Side-chain replacements in an antibody Fv against a SUKH-4 immunity protein

The starting design was an antibody Fv directed at the SUKH-4 immunity protein of a Chitinophaga toxin-antitoxin system. Every complex described here was modelled, and every binding outcome was predicted from those models rather than measured.

Target sequence: MPATSEEIVLGIHFPGSLEELQFNGKSCWQIGYEWEPVSIIALEEDSGAVFNINTAKGTPRVFINTDLQAFLTFLQYYKQYQERKSEVETPIVTYSRDEMLKRLQEIKNRTIIPLAQKKEKFDRKREFKAMKQFFKQNDAAAIQDENNWWSMILEQVEDDLL

Starting design: VH: QVQLQQPGAELVKPGASVKMSCKASGYSFIVDLMTWVKQRPGQGLEWIGDIWPFFKIKNYNEKFKSKATLTVDTSSSTAYMQLRSLTSEDSAVYYCARRDFGRNGKLFAMAYWGQGTSVTVSS VL: DIVLTQSPVSLAVSLGQRATISCRASESVKSFENDRLYWYQQKPGQAPKLLIYRASNLNSGIPARFSGSGSRTDFTLTIHPVEADDVATYYCQQSKQPPATFGGGTKLEIK

Co-folded model of the target and the binder:
């Protein structure tokens, strides 16, 4: 059996142990990381808020979510969005002559649906608007400031970079 | 209302295994840790371990690492504990409890408990 | 493992008087500014009930006659005035480091 159940979403690794640290005089708990040792995801104990903390000297923290429930809810939504997007992306493949002929015959016989029809079903503008609406309904503070972590991710989704 | 529902009793034979459930309702199952605690009759409380349902990350008391296995089914909001190779020392009440994570300064408090499952190991 | 030693093992207190229960840890349970110590009440046949979190904070719904004090290794649960409903066993518990451990319990009875 595979031994690991580690999940990686948006490049965030969740290592399986919680490490306490102090940031600006407040207790925080590292729940994940983007790049060790520089960029971590931390829960501030007293407020319950989730931040991205950059350990480089003088770097301010970046707000993520009001609480852990909201953070996990957004991650789950984004994960589902990525799954829908990946279904319409064309893999890079090289076909032999025989494989190409078989695939053309399958299209001719209508046993498979061309990728172009699947891509038409995935409306990027609708997906972006739905994600923004979902985020606003579940934690409006997360996207209120353009410098917030999720606001920057939404910008990348709008720009088709994510 | 936060509720943790456990079966009331299990009668099992020595050497067998038992798997007990803890069904959660009234809160988001994936956020907080689910913990398991043993209490033998007339005795104190022992922490068995935790599971974090979203990541399925488990932390065991070394004393119970070879005895207990913690799992979750997030689709049914149910945590499970399996005890193996049962002996009379395993006769106890087993509680599940929600171990709070990150809200209102109550971090790691066990604020919500199930009613317990009484396991009796008899020949 | 952090060992929690409670004293006394049992006590009997008259209604309206003060009950004092001690919990001593084998090493500090303070993490930065927070003592990771908790108090629970358990009545016969029932699950434990959280009374106090982080040494001195009263859980919601718990009467103000319960209070917690102490720091680092020495902690006290105080019940004043004691009422008939307080007959129970009381446990301290630490969450400073794994494994989470409980004290041996203190049984409170009414004289």
């Amino acid at each position: 059996m595979p031994a690991t159940s580690e999940e990686i979403v948006l490049g965030i690794h969740f290592p399986g142990s919680l490490e306490e640290l102090q940031f600006n005089g407040k207790s925080c708990w590292q729940i994940g990381y983007e790049w060790e040792p520089v960029s971590i995801i931390a829960l501030e104990e007293d407020s319950g808020a989730v931040f991205n903390i950059n350990t480089a000297k003088g770097t301010p923290r970046v707000f993520i979510n009001t609480d852990l429930q909201a953070f996990l809810t957004f991650l789950q939504y984004y994960k589902q969005y990525q799954e829908r997007k990946s279904e319409v992306e064309t893999p890079i493949v090289t076909y032999s002559r025989d494989e190409m002929l078989k695939r053309l015959q399958e299209i001719k016989n209508r046993t498979i649906i061309p990728l172009a029809q699947k891509k038409e079903k995935f409306d990027r503008k609708r997906e972006f608007k739905a994600m923004k609406q979902f985020f606003k309904q579940n934690d409006a503070a997360a996207i209120q400031d353009e410098n917030n972590w999720w606001s920057m991710i939404l910008e990348q989704v709008e720009d088709d970079l994510l | 209302q936060v509720q943790l529902q456990q079966p009331g009793a299990e009668l099992v034979k020595p050497g067998a295994s038992v798997k007990m459930s803890c069904k959660a309702s009234g809160y988001s199952f994936i956020v907080d840790l689910m913990t398991w605690v043993k209490q033998r009759p007339g005795q104190g409380l022992e922490w068995i371990g935790d599971i974090w349902p979203f990541f399925k990350i488990k932390n065991y008391n070394e004393k119970f690492k070879s005895k207990a296995t913690l799992t979750v089914d997030t689709s049914s909001s149910t945590a499970y504990m399996q005890l193996r190779s049962l002996t009379s020392e395993d006769s106890a009440v087993y509680y599940c409890a929600r171990r709070d994570f990150g809200r209102n300064g109550k971090l790691f408090a066990m604020a919500y408990w199930g009613q317990g499952t009484s396991v009796t190991v008899s020949s | 493992d952090i060992v929690l030693t409670q004293s006394p093992v049992s006590l009997a207190v008259s209604l309206g008087q003060r009950a004092t229960i001690s919990c001593r840890a084998s090493e500090s349970v303070k993490s930065f500014e927070n003592d990771r110590l908790y108090w629970y009440q358990q009545k016969p046949g029932q699950a434990p009930k959280l009374l106090i979190y982080r040494a001195s904070n009263l859980n919601s719904g718990i009467p103000a006659r319960f209070s917690g004090s102490g720091s680092r290794t020495d902690f006290t649960l105080t019940i004043h005035p004691v009422e008939a409903d307080d007959v129970a066993t009381y446990y301290c518990q630490q969450s400073k480091q794994p494994p989470a451990t409980f004290g041996g319990g203190t049984k409170l009875e009414i004289k």

Numbering runs sequentially along each chain. Heavy-chain S28, V31, F54 and F55 lay against a helical patch formed by target L68, Q69 and L72, while heavy-chain W52, F101, L107 and F108 covered the hydrophobic target residues L18, W29 and I31. Light-chain R36 formed salt bridges with target E20 and E45, and light-chain R54 paired with target D46. Each step was compared with the template, the best design up to that point.

1. With heavy-chain I57->T, computed binding went up. Isoleucine had only rested against target G16, in a loop. Threonine kept that contact and added a hydrogen bond to the G16 backbone, the likely source of the gain. This design became the template.

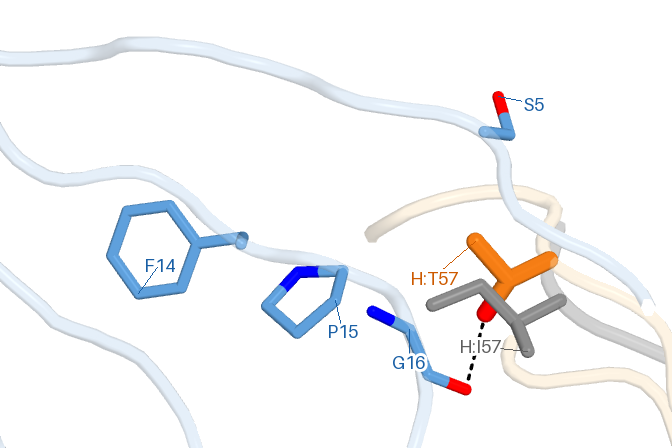
Heavy-chain I57->T near target F14, P15 and G16, with the old side chain gray, the new one orange and target residues blue. Here and below, any dashes link polar atoms that lie close in one sampled model; the text goes by what most predictions agree on, which may be fewer bonds.

2. Heavy-chain L107->I and light-chain F32->L left predicted affinity about the same. Isoleucine took over the packing against target W29 and E45, and leucine lay along the target strand at E20, L21 and Q22, as phenylalanine had. Neither replacement was kept.

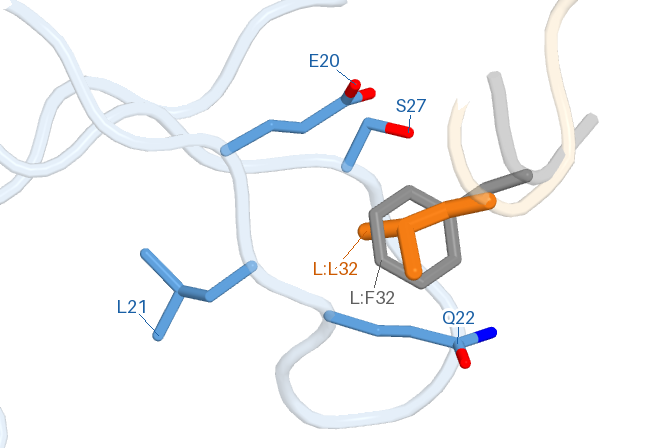
Light-chain F32->L beside target E20, L21 and Q22.

3. The design with heavy-chain K58->T and L107->I was predicted to bind more tightly. Position 58 had no lasting contact with the target in either form, and I107 still met target W29 and E45. Nearby, heavy-chain F101 gained contact with W29, hinting at a snugger fit of CDR-H3, though the gain could not be assigned to either replacement. Both entered the template.

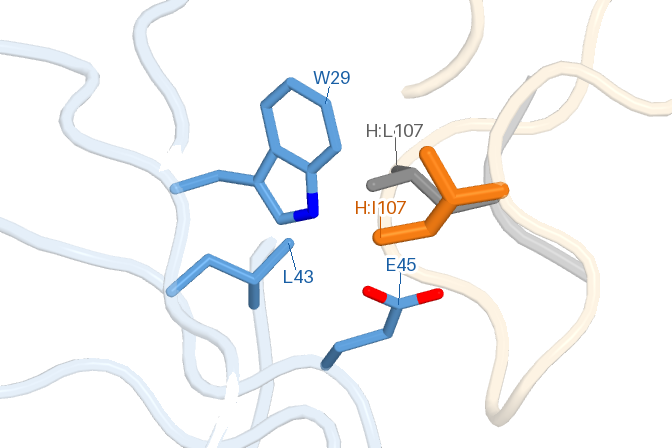
Heavy-chain L107->I beside target W29, L43 and E45.

4. Light-chain R36->Q made computed binding go down sharply. Arginine had bridged the carboxylates of target E20 and E45, whereas the shorter, neutral glutamine only grazed E20 and W29. Hydrogen bonds also shifted in the heavy chain, where T57 lost its bond to target G16 and N59 gained one. The missing salt bridges were the likeliest cause, and R36 was retained.

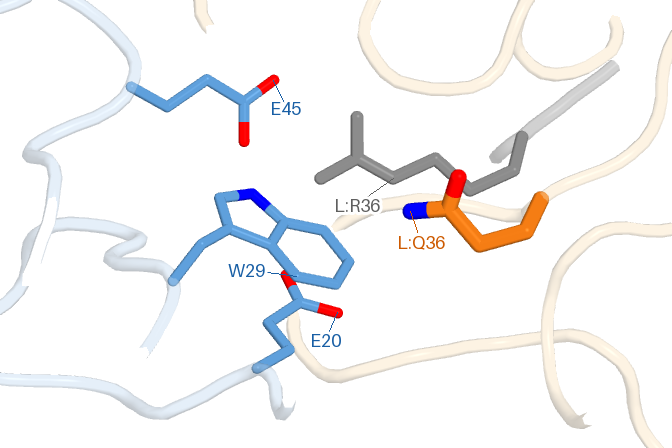
Light-chain R36->Q among target E20, W29 and E45.

5. Heavy-chain L33->M with light-chain F32->L was predicted to bind worse. Methionine reached target L18, which leucine had not steadily touched, and light-chain L32 preserved the strand contacts. However, heavy-chain F54 lost target Q76, heavy-chain F55 lost L72, and light-chain N34 lost its hydrogen bond to S27. The new contact may have come at the expense of the surrounding fit. The template stayed as it was.

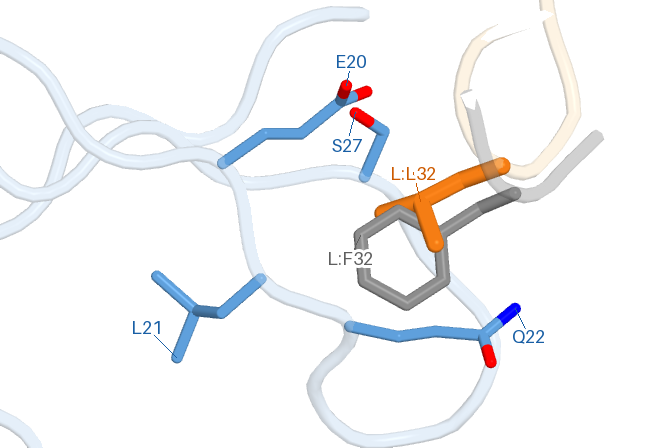
Light-chain F32->L along target E20, L21 and Q22, with S27 nearby.

6. After light-chain R36->P and R54->I, predicted affinity decreased steeply. Neither new residue engaged the target, and heavy-chain F101 slipped off target W29 and I31. R54 had only brushed target E45 in this template, so the loss of the R36 salt bridges probably mattered more, as step 4 suggested. The pair was discarded.

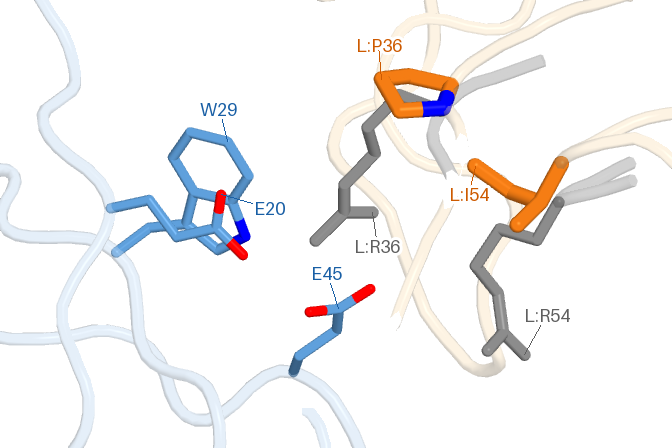
Light-chain R36->P and R54->I with target E20, W29 and E45.

7. Heavy-chain F101->L and F108->L produced little change in computed binding. L101 held target L18 and L68 but gave up W29, I31 and L43, while L108 kept W29 and released L18. Smaller hydrophobic side chains apparently covered this patch adequately, but the pair was not adopted.

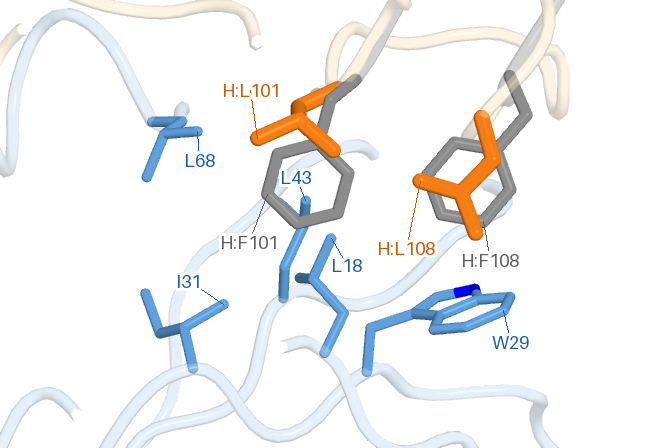
Heavy-chain F101->L and F108->L over target L18, W29, I31 and L68.

8. The design carrying heavy-chain S28->N and light-chain E33->L was predicted to bind about as well as the template. Asparagine sat against target Q69 as serine had, and leucine merely skimmed target Q22 and G25 through S27. Light-chain R54 gained a salt bridge to target D46, while heavy-chain F101 lost W29. Neither replacement went forward.

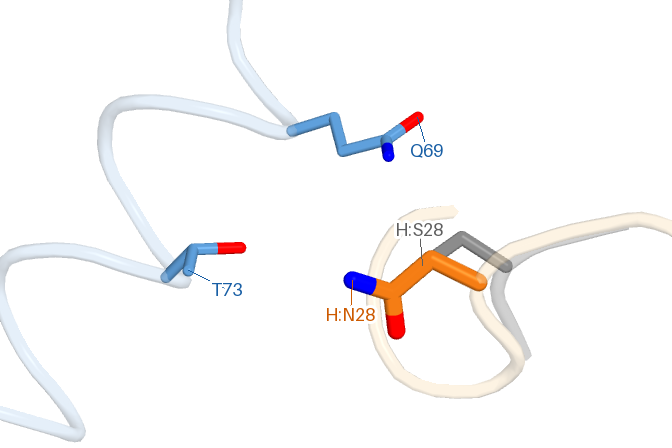
Heavy-chain S28->N beside target Q69 and T73.

9. With light-chain F32->Y and R36->A, the Fv was predicted to bind much more weakly. Tyrosine reproduced the contacts with target E20, L21 and Q22, but alanine could neither reach nor neutralize E20 and E45. Light-chain N34 also lost its bond to target S27. The result again pointed to R36, and the template was unchanged.

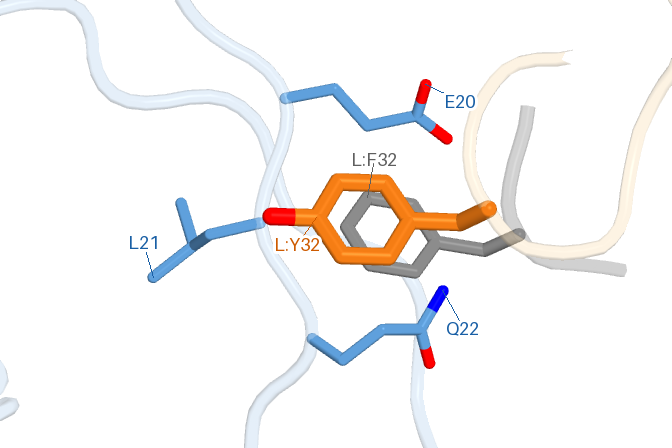
Light-chain F32->Y against target E20, L21 and Q22.

10. Computed binding went far down with heavy-chain I107->Y and light-chain S31->A. Tyrosine hydrogen-bonded to the backbone of target E45 but no longer packed against W29. Alanine lacked the hydroxyl through which serine had bonded to target E20. Either loss could have contributed, and both replacements were dropped.

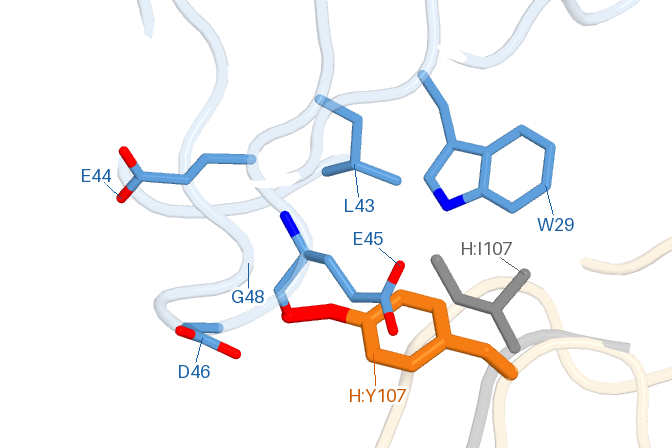
Heavy-chain I107->Y near target W29, L43, E45 and D46.

11. Heavy-chain W52->F and light-chain R54->H left predicted affinity essentially level. The smaller ring at position 52 traded target L18 and I31 for L72, staying on hydrophobic surface, although heavy-chain T57 lost its bond to target G16. Histidine, like arginine, made only glancing contact with target E45. The template was retained.

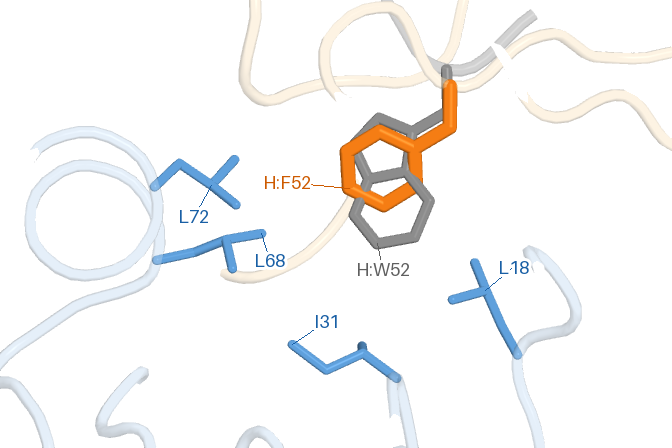
Heavy-chain W52->F among target L18, I31, L68 and L72.

12. For heavy-chain R103->Y with light-chain R36->Y, predicted affinity decreased. Position 103 made no stable target contact before or after. Y36 hydrogen-bonded to target E20 and E45 and lay against W29, which may explain why the decline was milder than with glutamine, proline or alanine there. It carried no positive charge, however, and heavy-chain contacts with target G16, L18 and W29 were lost. The pair was set aside.

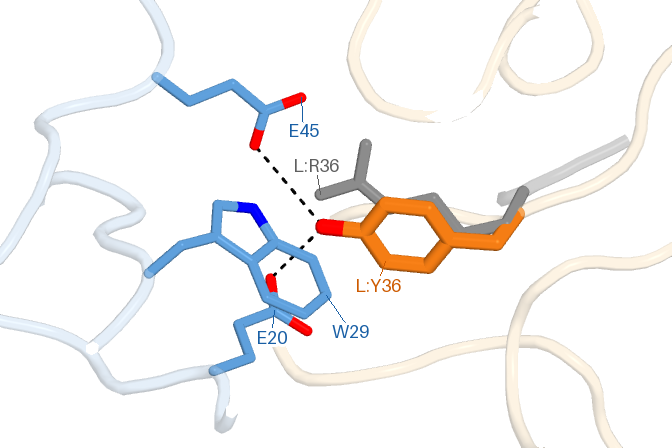
Light-chain R36->Y among target E20, W29 and E45.

13. Heavy-chain T57->K and I107->T gave a design predicted to bind more weakly. Lysine still touched target G16 but lacked the backbone hydrogen bond gained in step 1. T107 kept its contacts and added a hydrogen bond to target E45, though it offered W29 a less hydrophobic partner. The shares of the two replacements were unresolved, and neither was kept.

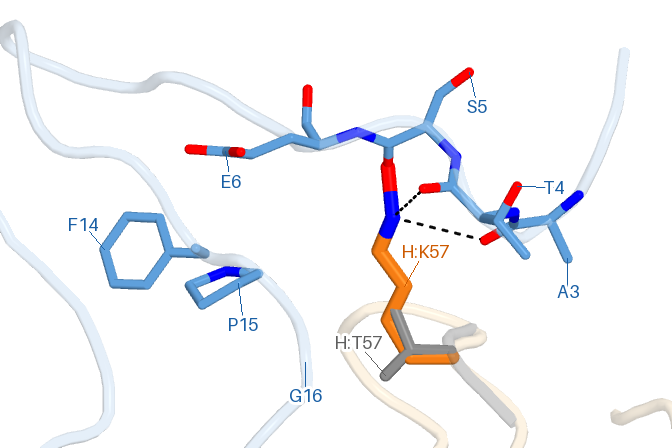
Heavy-chain T57->K near target E6, F14, P15 and G16.

14. With heavy-chain F101->L and light-chain F32->K, predicted affinity increased. L101 again touched only target L18 and L68. K32 released target L21 but stayed against E20 and Q22, where a positive charge plausibly suited the acidic surface, although no salt bridge appeared for it. Elsewhere, heavy-chain W52 gained target S17, light-chain E33 settled against Q22, and light-chain R54 paired with D46. Neither replacement was tested alone, and both joined the template.

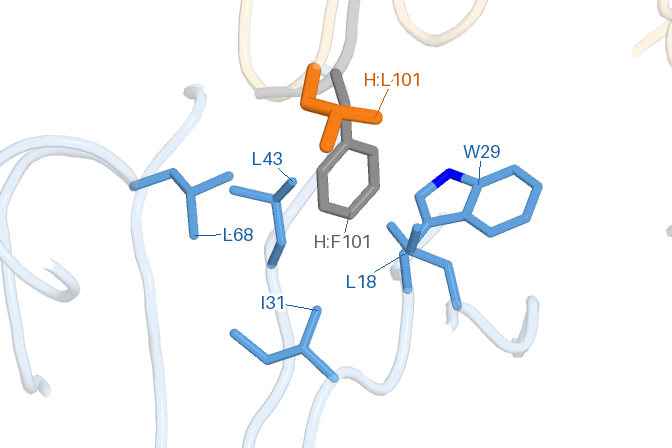
Heavy-chain F101->L over target L18, W29, I31, L43 and L68.

15. Heavy-chain I107->F made computed binding go down. The ring kept target W29 and E45 and also reached L43. However, heavy-chain G105 lost its backbone hydrogen bond with E45, and light-chain R54 lost its salt bridges to E45 and D46. The extra bulk probably disturbed the fit against this acidic loop, so I107 stayed.

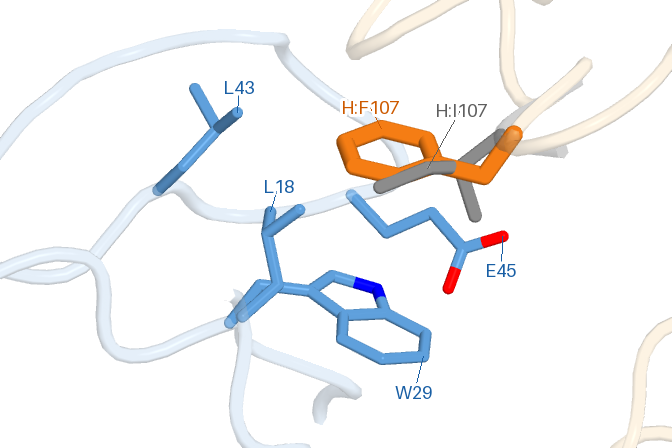
Heavy-chain I107->F beside target W29, L43 and E45.

The best design came from step 14 and carried heavy-chain I57->T, K58->T, F101->L and L107->I with light-chain F32->K. It was predicted to bind far better than the starting Fv, and its interface was modelled with confidence.

Final design: VH: QVQLQQPGAELVKPGASVKMSCKASGYSFIVDLMTWVKQRPGQGLEWIGDIWPFFKTTNYNEKFKSKATLTVDTSSSTAYMQLRSLTSEDSAVYYCARRDLGRNGKIFAMAYWGQGTSVTVSS VL: DIVLTQSPVSLAVSLGQRATISCRASESVKSKENDRLYWYQQKPGQAPKLLIYRASNLNSGIPARFSGSGSRTDFTLTIHPVEADDVATYYCQQSKQPPATFGGGTKLEIK

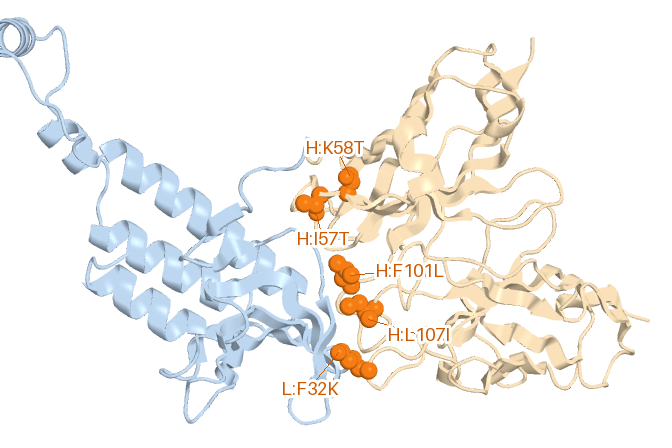
The whole final complex, with the target pale blue, the binder pale orange and side chains differing from the start as orange spheres.

Above all, the predictions favored arginine at light-chain 36, bridging target E20 and E45. Every design without it fared worse, even when hydrogen bonds replaced the salt bridges. The best model surrounded it with light-chain S31 bonded to E20, K32 alongside, and R54 paired with E45 and D46, although position 54 appeared more forgiving. At heavy-chain 57, threonine bonded to the target G16 backbone was favored.

The hydrophobic surface from target L18 and W29 to the L68 and L72 helix was covered by nonpolar side chains at heavy-chain 31, 52, 54, 55, 101 and 108, with room for smaller ones at 52, 101 and 108. Heavy-chain 107 was best served by isoleucine or leucine against W29. The predictions argued against an aromatic ring there, against removing the charge at light-chain 36, and against new contacts made at the cost of the polar network around E20 and E45.